Researcher: The target is a Fis family transcriptional regulator from Burkholderiaceae, possibly just one domain of it: MDQASVREQSLAYHLALATCRNGHGNGHLCNELMRAIYVAWFLQQAGYGNEPVEKFKTTEHAIEDALARAHESNEWLLAGDAMPAFEGLLALHDSQLAVAPLHKIIEAERRLKHFLAGTASSPIPETDRGDF

The starting design is a minibinder of 93 residues: MNALEKVLAEAVKEVSEKYGTEGVEIEPSLYKAFAALVFAALAYYEKLKKNGPVPEDELKRWAKTLFRHAKGIGLSPDQAAVIIKDVLEEVNQ

The two are predicted to dock like this:
């Protein structure tokens, strides 16, 4: 219902990407980007968008690497080679926010909260199978 | 100026009147980083306005969000205002 809050959230995601790309990121901004990517994934699963799962995994891995590196060295930096995938998924998310009914966006955010409260490492299936 | 630029210009004026802008010095790497954030917000606005006008009260919250990000990377309000002013001058030339 509150479209203004949804748009403000989308702006925050774009700003987080720009900040982490410029080397001034932190744990909060990386978590903001993770939330954007997972909400975009849940909205795509609900029928909003058709981006390859590989793109989602690329951005997820970049965030995971930044978190792991920050744990060891306190550097919160997203890998530069992941930037096209981030930009593509934030563009997808802008389209989702323009098209999806508010209750679908709220449902996707609820699924994110449920995932974060659980023990699963990712809501996104692997694109690479070890049994080739 | 578009509606977001007008809101940002007003916020800059208010901050400049409260804190002053004389002798403000800004670390070049922070200047570049925050200027990129201001450009990103302007680009985001251009995408949204294609779908209809964005209410002024919403744009005021976006301005607050930008100042929050400036603080998060180590800029004071007067430093952020100087950078926003510079970006607005550049995009309106």
């Amino acid at each position: 219902m509150d479209q203004a809050s949804v748009r403000e959230q989308s702006l925050a995601y774009h700003l987080a990407l720009a900040t982490c790309r410029n080397g001034h990121g932190n744990g909060h901004l990386c978590n903001e980007l993770m939330r954007a990517i997972y909400v975009a994934w849940f909205l795509q699963q609900a029928g909003y968008g058709n981006e390859p799962v590989e793109k989602f995994k690329t951005t997820e891995h970049a965030i995971e690497d930044a978190l792991a590196r920050a744990h060891e060295s306190n550097e919160w930096l997203l890998a530069g080679d992941a930037m096209p995938a981030f930009e593509g998924l934030l563009a997808l998310h802008d389209s989702q926010l323009a098209v999806a009914p508010l209750h679908k966006i709220i449902e996707a955010e609820r699924r994110l909260k449920h995932f974060l409260a659980g023990t699963a490492s990712s809501p996104i299936p692997e694109t690479d199978r070890g049994d080739f | 100026m578009n509606a977001l630029e007008k809101v940002l210009a007003e916020a800059v004026k208010e901050v400049s009147e409260k804190y002053g802008t004389e002798g403000v010095e800004i670390e070049p790497s922070l200047y570049k980083a925050f200027a990129a954030l201001v450009f990103a917000a302007l680009a985001y606005y251009e995408k949204l306005k294609k779908n209809g006008p964005v209410p002024e009260d919403e744009l005021k919250r976006w301005a607050k969000t930008l100042f929050r990000h400036a603080k998060g990377i180590g800029l004071s309000p007067d430093q952020a205002a100087v950078i926003i002013k510079d970006v607005l001058e550049e995009v309106n030339q």

How does it sit on the target?

Modeller: The structures and binding effects described here, however plausible, are computed rather than measured. The binder lays helices 2 and 3 across a mostly helical surface. Its Leu37, Tyr44, Trp62, Leu66 and His69 cover a hydrophobic patch around the target's Leu11 and Leu15. At one end, binder Glu58 forms a salt bridge with target Arg7, while binder Arg61 and Arg68 pair with target Glu8. At the other, binder Leu30, Ala33 and Ile73 meet target His24. Each trial is compared with the reference, meaning the best design so far.

Researcher: What does the swap L37H do in binder helix 2?

Modeller: It is predicted to be harmless, and the reference stays. Leucine touches target Leu15 and Ala18, whereas the more polar histidine keeps only Leu15. Binder Ala40 gains contact with that leucine, perhaps compensating, while Tyr44 loses its hydrogen bond to the target's Arg7 backbone.

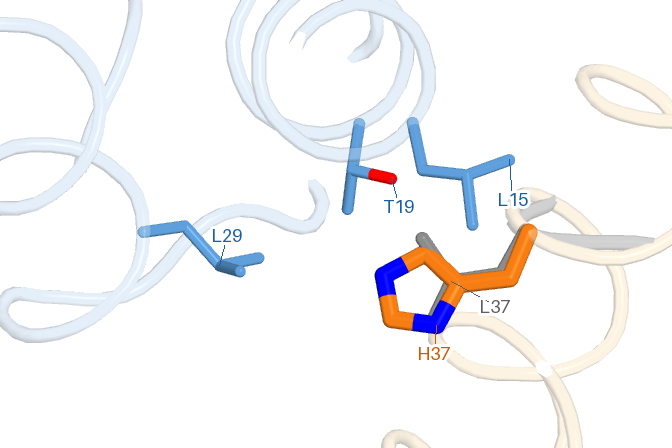
L37H with the old binder laid onto the new pose, showing the old side chain in gray, the new in orange and target Leu15, Thr19 and Leu29 in blue. Throughout, dashed lines are the polar contacts of just the one model drawn; a bond that most other predictions lack is treated as absent in the text.

Researcher: And P55D, in a binder loop?

Modeller: Predicted binding is much stronger, so this becomes the reference. Proline only grazes target Arg7, and aspartate has no lasting target contact. Binder Lys47 gains contact with target Asp94, while Glu58 loses its packing against target Arg7. These contacts don't explain so large a gain, though a more flexible loop or negative charge near the arginine might contribute.

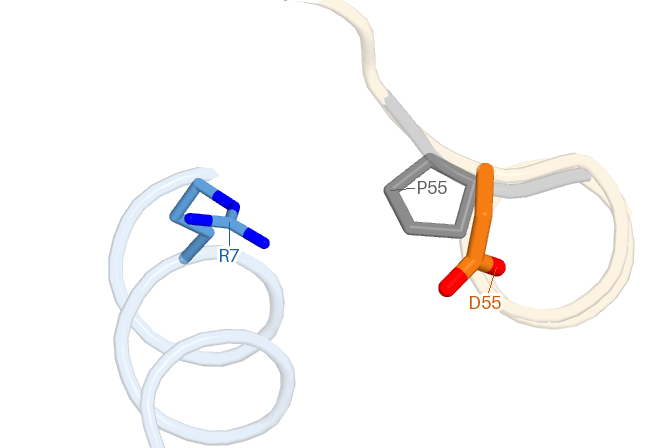
P55D beside target Arg7.

Researcher: With Asp55 carried forward, how does L48E fare?

Modeller: It scores far below the reference. Glutamate rests against target Arg7 as leucine does, but binder Ala33 and Lys47 lose touch with target Asn22 and Asp94, respectively. An acid beside arginine looks attractive, yet no salt bridge appears, so the charge may be shielded from water without compensation.

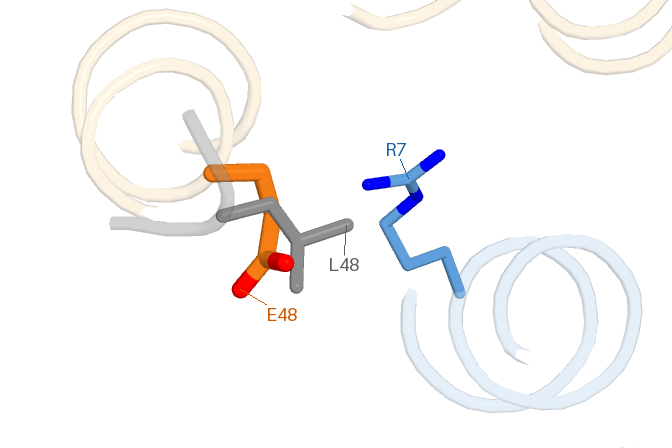
L48E next to target Arg7.

Researcher: What about L37F?

Modeller: The modelled interaction gets much weaker. In the reference, leucine meets target Leu15, Ala18 and Thr19; phenylalanine meets Leu15 and Leu29, and the pose shifts. Binder Tyr44 loses its hydrogen bond to target Arg7 and its packing against Ser10. The rigid ring is probably too bulky here.

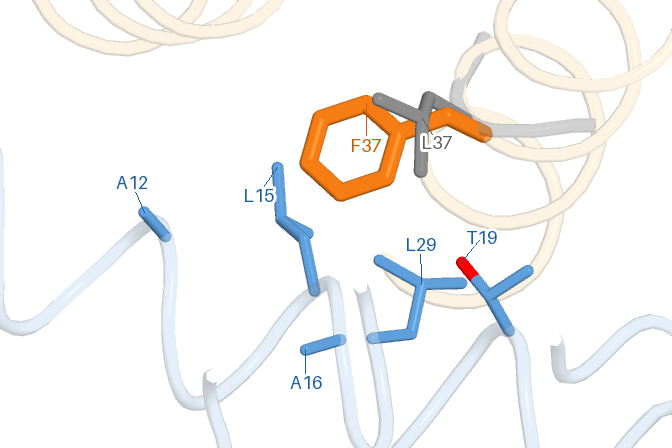
L37F near target Leu15, Thr19 and Leu29, with the old binder laid onto the new pose.

Researcher: What happens with E58R, in binder helix 3?

Modeller: It is predicted to be very harmful. Glutamate touches target Ala4 and pairs with Arg7, while the new arginine only hydrogen-bonds to the Arg7 backbone. Binder Tyr44 also trades its bond to that backbone for one to target Asp94. Repulsion between the arginines is a plausible cause.

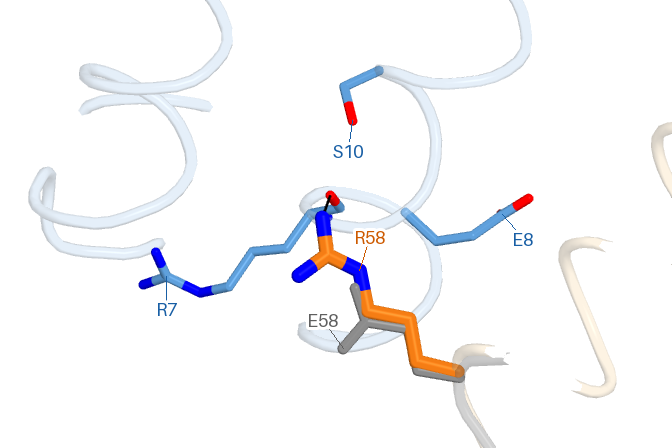
E58R near target Arg7, Glu8 and Ser10, with the old binder overlaid on the new pose.

Researcher: And A33N, in helix 2?

Modeller: That design is predicted to bind far more weakly. Alanine nestles against target Asn22 and His24; asparagine keeps His24 and hydrogen-bonds to Asn22. Although helix 3 gains contacts, binder Tyr44 loses its hydrogen bonds to target Arg7 and Ser10. Accommodating the larger polar group may disturb the fit farther along.

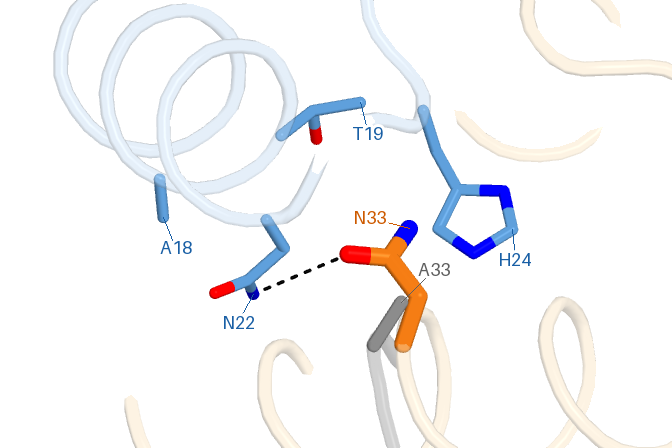
A33N among target Ala18, Thr19, Asn22 and His24.

Researcher: What do K47M and N51Q do together?

Modeller: The pair is predicted to be helpful, and both helix 2 swaps enter the reference. Methionine stays against target Asp94 but gives up lysine's salt bridge. Glutamine, being longer, settles against target Ala98, which asparagine only brushes. Better packing may outweigh the lost charge pair, but neither swap can be credited alone.

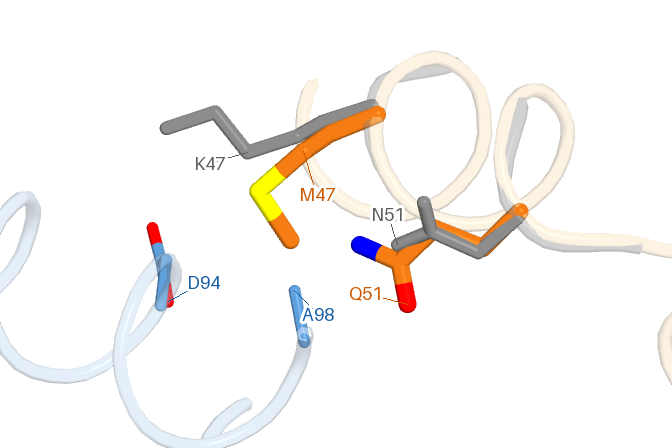
K47M and N51Q with target Asp94 and Ala98.

Researcher: How does E58I compare with that reference?

Modeller: Predicted binding is much weaker. Isoleucine touches target Ala4 and Arg7 but cannot form glutamate's salt bridge. Binder Arg61 gains a hydrogen bond to target Ser5, while Tyr44 loses its bond to target Arg7. A branched, wholly nonpolar side chain may suit this polar edge poorly.

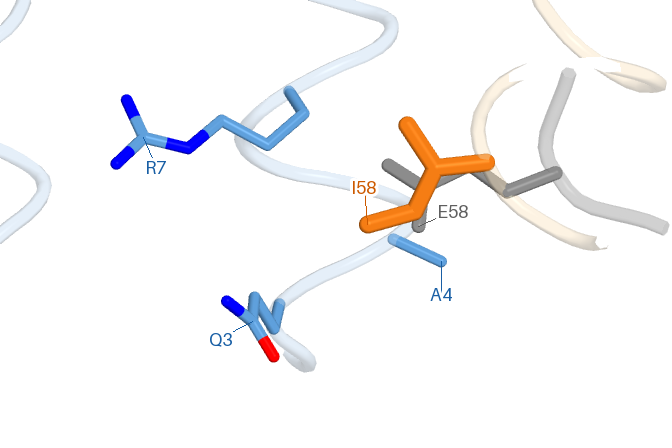
E58I beside target Gln3, Ala4 and Arg7.

Researcher: What about Q51Y?

Modeller: It scores below the reference. Both side chains contact target Ala98, so the ring adds no new partner, and binder Tyr44 loses its hydrogen bond to target Ser10. Flexible glutamine may simply fit more easily.

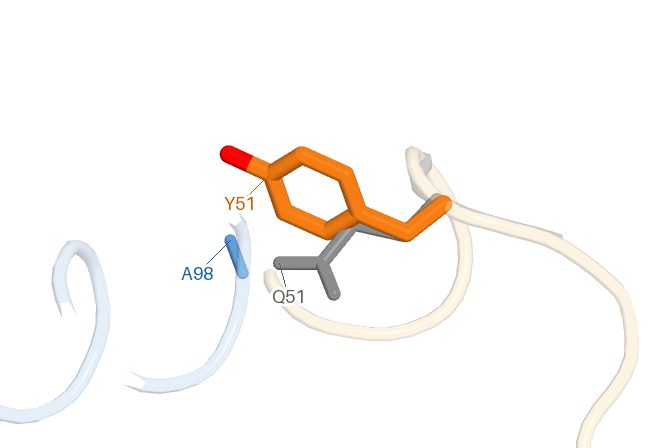
Q51Y next to target Ala98.

Researcher: And L37A?

Modeller: The modelled interaction gets stronger, and Ala37 is carried forward. Alanine keeps target Leu15 while releasing Ala18 and Thr19. Binder Ser29 and the Leu30 backbone gain hydrogen bonds to target His24, and binder Thr65 gains contact with target Leu11, though Tyr44 loses its bond to target Ser10. A smaller side chain may let the helix settle more snugly, consistent with phenylalanine crowding it.

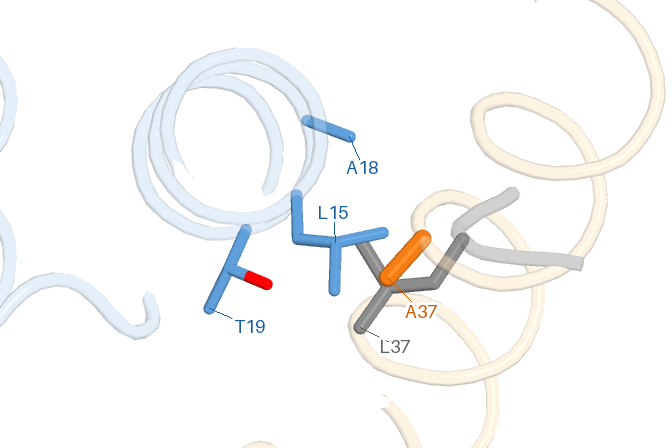
L37A facing target Leu15, Ala18 and Thr19.

Researcher: What does W62F do in helix 3?

Modeller: Predicted binding is about the same, so tryptophan stays. Phenylalanine retains the contact with target Leu11 and also reaches Arg7 and Glu8, while binder Arg68 gains a salt bridge to that glutamate. Either aromatic side chain seems able to cover the leucine.

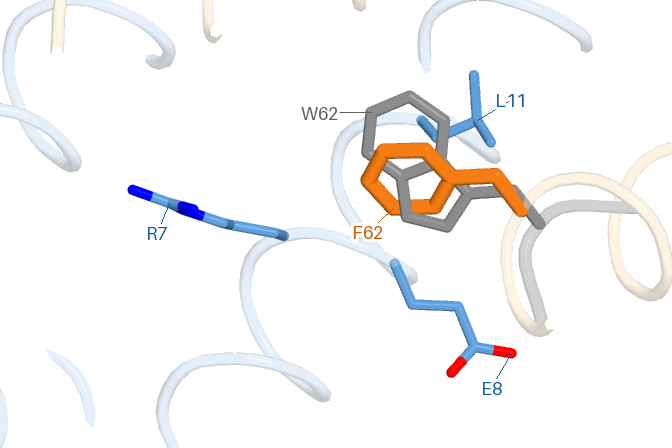
W62F with target Arg7, Glu8 and Leu11.

Researcher: How about K32Y together with Y44F?

Modeller: This trial scores level with the reference, and neither swap is kept. Binder position 32 only skims target Asn22 either way. Phe44 lacks the hydroxyl for bonding to the target's Arg7 backbone, but still covers Ser10, Leu11 and His14 and adds Asp94. The ring may matter more than the hydroxyl, although the paired swap leaves that uncertain.

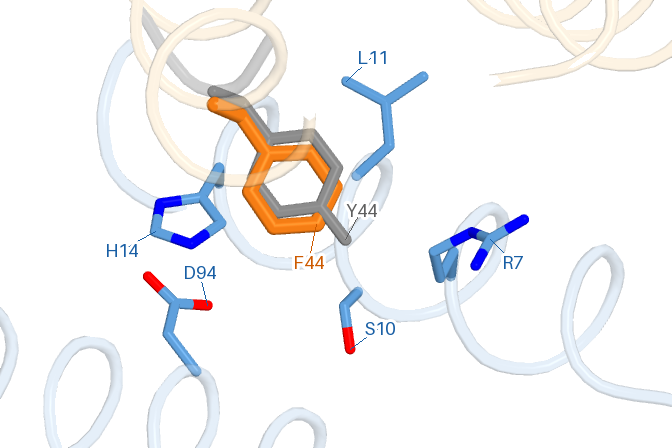
Y44F among target Arg7, Ser10, Leu11, His14 and Asp94.

Researcher: And M47L?

Modeller: The swap is predicted to be harmless, with no gain to carry forward. Leucine lies against target Asp94 just as methionine does, suggesting that either nonpolar chain serves. Binder Tyr44 loses its bond to the target's Arg7 backbone at no evident cost.

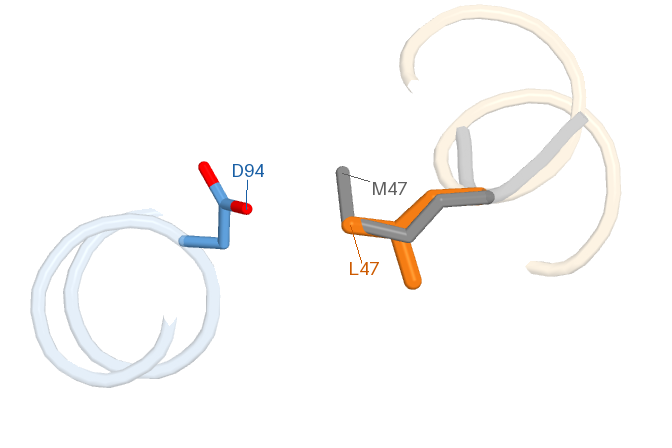
M47L beside target Asp94.

Researcher: What happens with A41G, in helix 2?

Modeller: The modelled interaction is essentially unchanged, and alanine remains. Both residues make only glancing contact with target Leu11 and Leu15, so the methyl group probably contributes little to the interface.

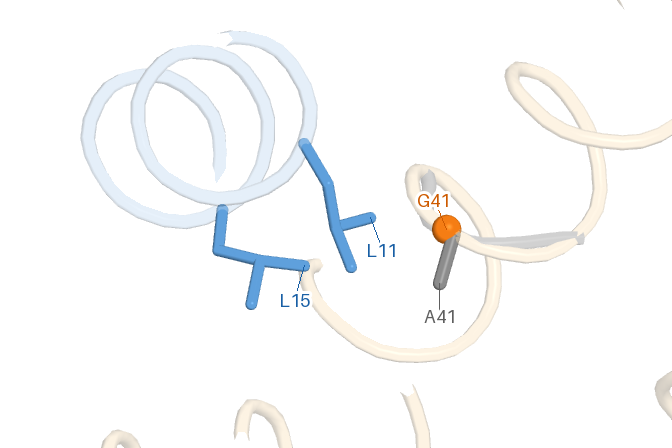
A41G near target Leu11 and Leu15.

Researcher: What about A37S with L48Q?

Modeller: Together they score about the same as the reference, which stands. Serine keeps alanine's contact with target Leu15 and adds hydrogen bonds to its backbone and to target Thr19. Those may only repay the cost of taking a hydroxyl out of water. Gln48 preserves leucine's contact with target Arg7, hinting that glutamate's trouble there is its charge, though these swaps could offset each other.

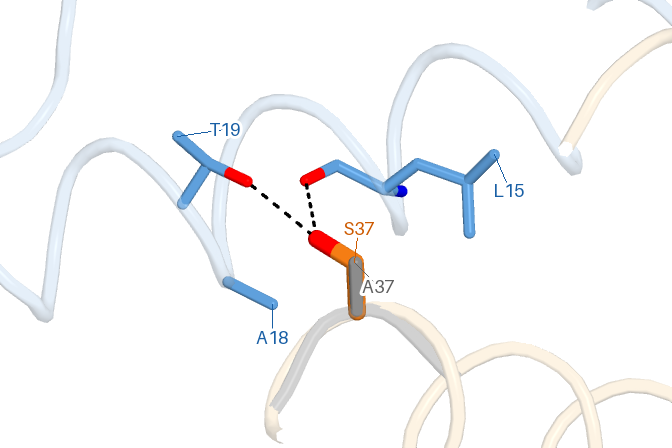
A37S facing target Leu15, Ala18 and Thr19.

Researcher: And E58Y?

Modeller: Predicted binding holds steady, so glutamate stays. Tyrosine gives up the salt bridge but lies against target Ala4 and Arg7, while binder Tyr44 and Gln51 gain hydrogen bonds to target Ser10 and Arg7, respectively. Those bonds, or the favorable meeting of an aromatic ring with arginine, may compensate. The salt bridge therefore appears replaceable.

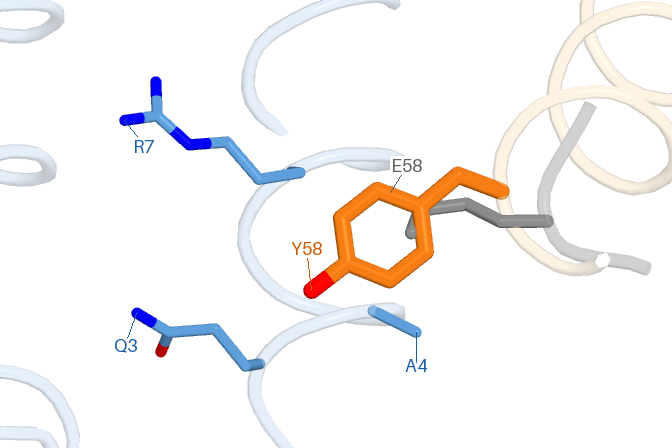
E58Y beside target Gln3, Ala4 and Arg7.

Researcher: Which design ranks best overall?

Modeller: The one carrying L37A, K47M, N51Q and P55D. It is predicted to bind far more tightly than the start, and its interface is modelled with confidence.

Its sequence is: MNALEKVLAEAVKEVSEKYGTEGVEIEPSLYKAFAAAVFAALAYYEMLKKQGPVDEDELKRWAKTLFRHAKGIGLSPDQAAVIIKDVLEEVNQ

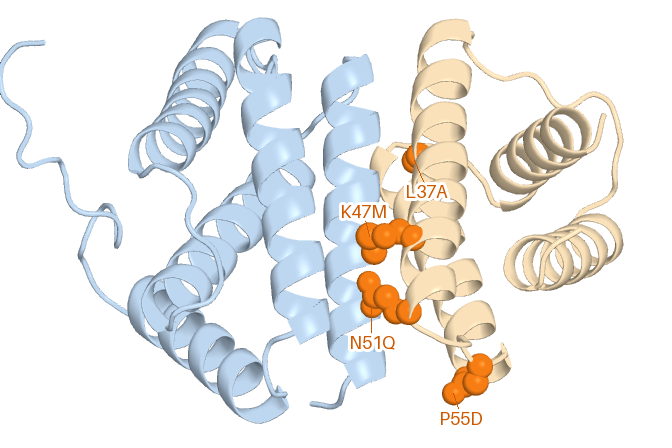
The whole final complex, with the target pale blue, the binder pale orange and side chains that differ from the start as orange spheres.

Researcher: So what does this target want from a binder?

Modeller: The predictions favor a hydrophobic center over target Leu11 and Leu15, with aromatic rings at binder positions 44 and 62, supported by Leu66 and His69. Polar contacts flank it: binder Arg61 and Thr65 engage target Glu8, while binder Ser29 and the Leu30 backbone hold target His24.

Small side chains are favored at binder positions 33 and 37. Facing target Arg7, binder position 58 does best with glutamate or tyrosine, and 48 with an uncharged residue. Aspartate is favored at loop position 55 despite lacking a steady contact, as is methionine or leucine at 47 alongside glutamine at 51.

The predictions argue against asparagine at 33, phenylalanine at 37, glutamate at 48, tyrosine at 51, and arginine or isoleucine at 58. An added hydrogen bond or a bigger side chain seems worthwhile only if the rest of the binder can still sit comfortably on the target.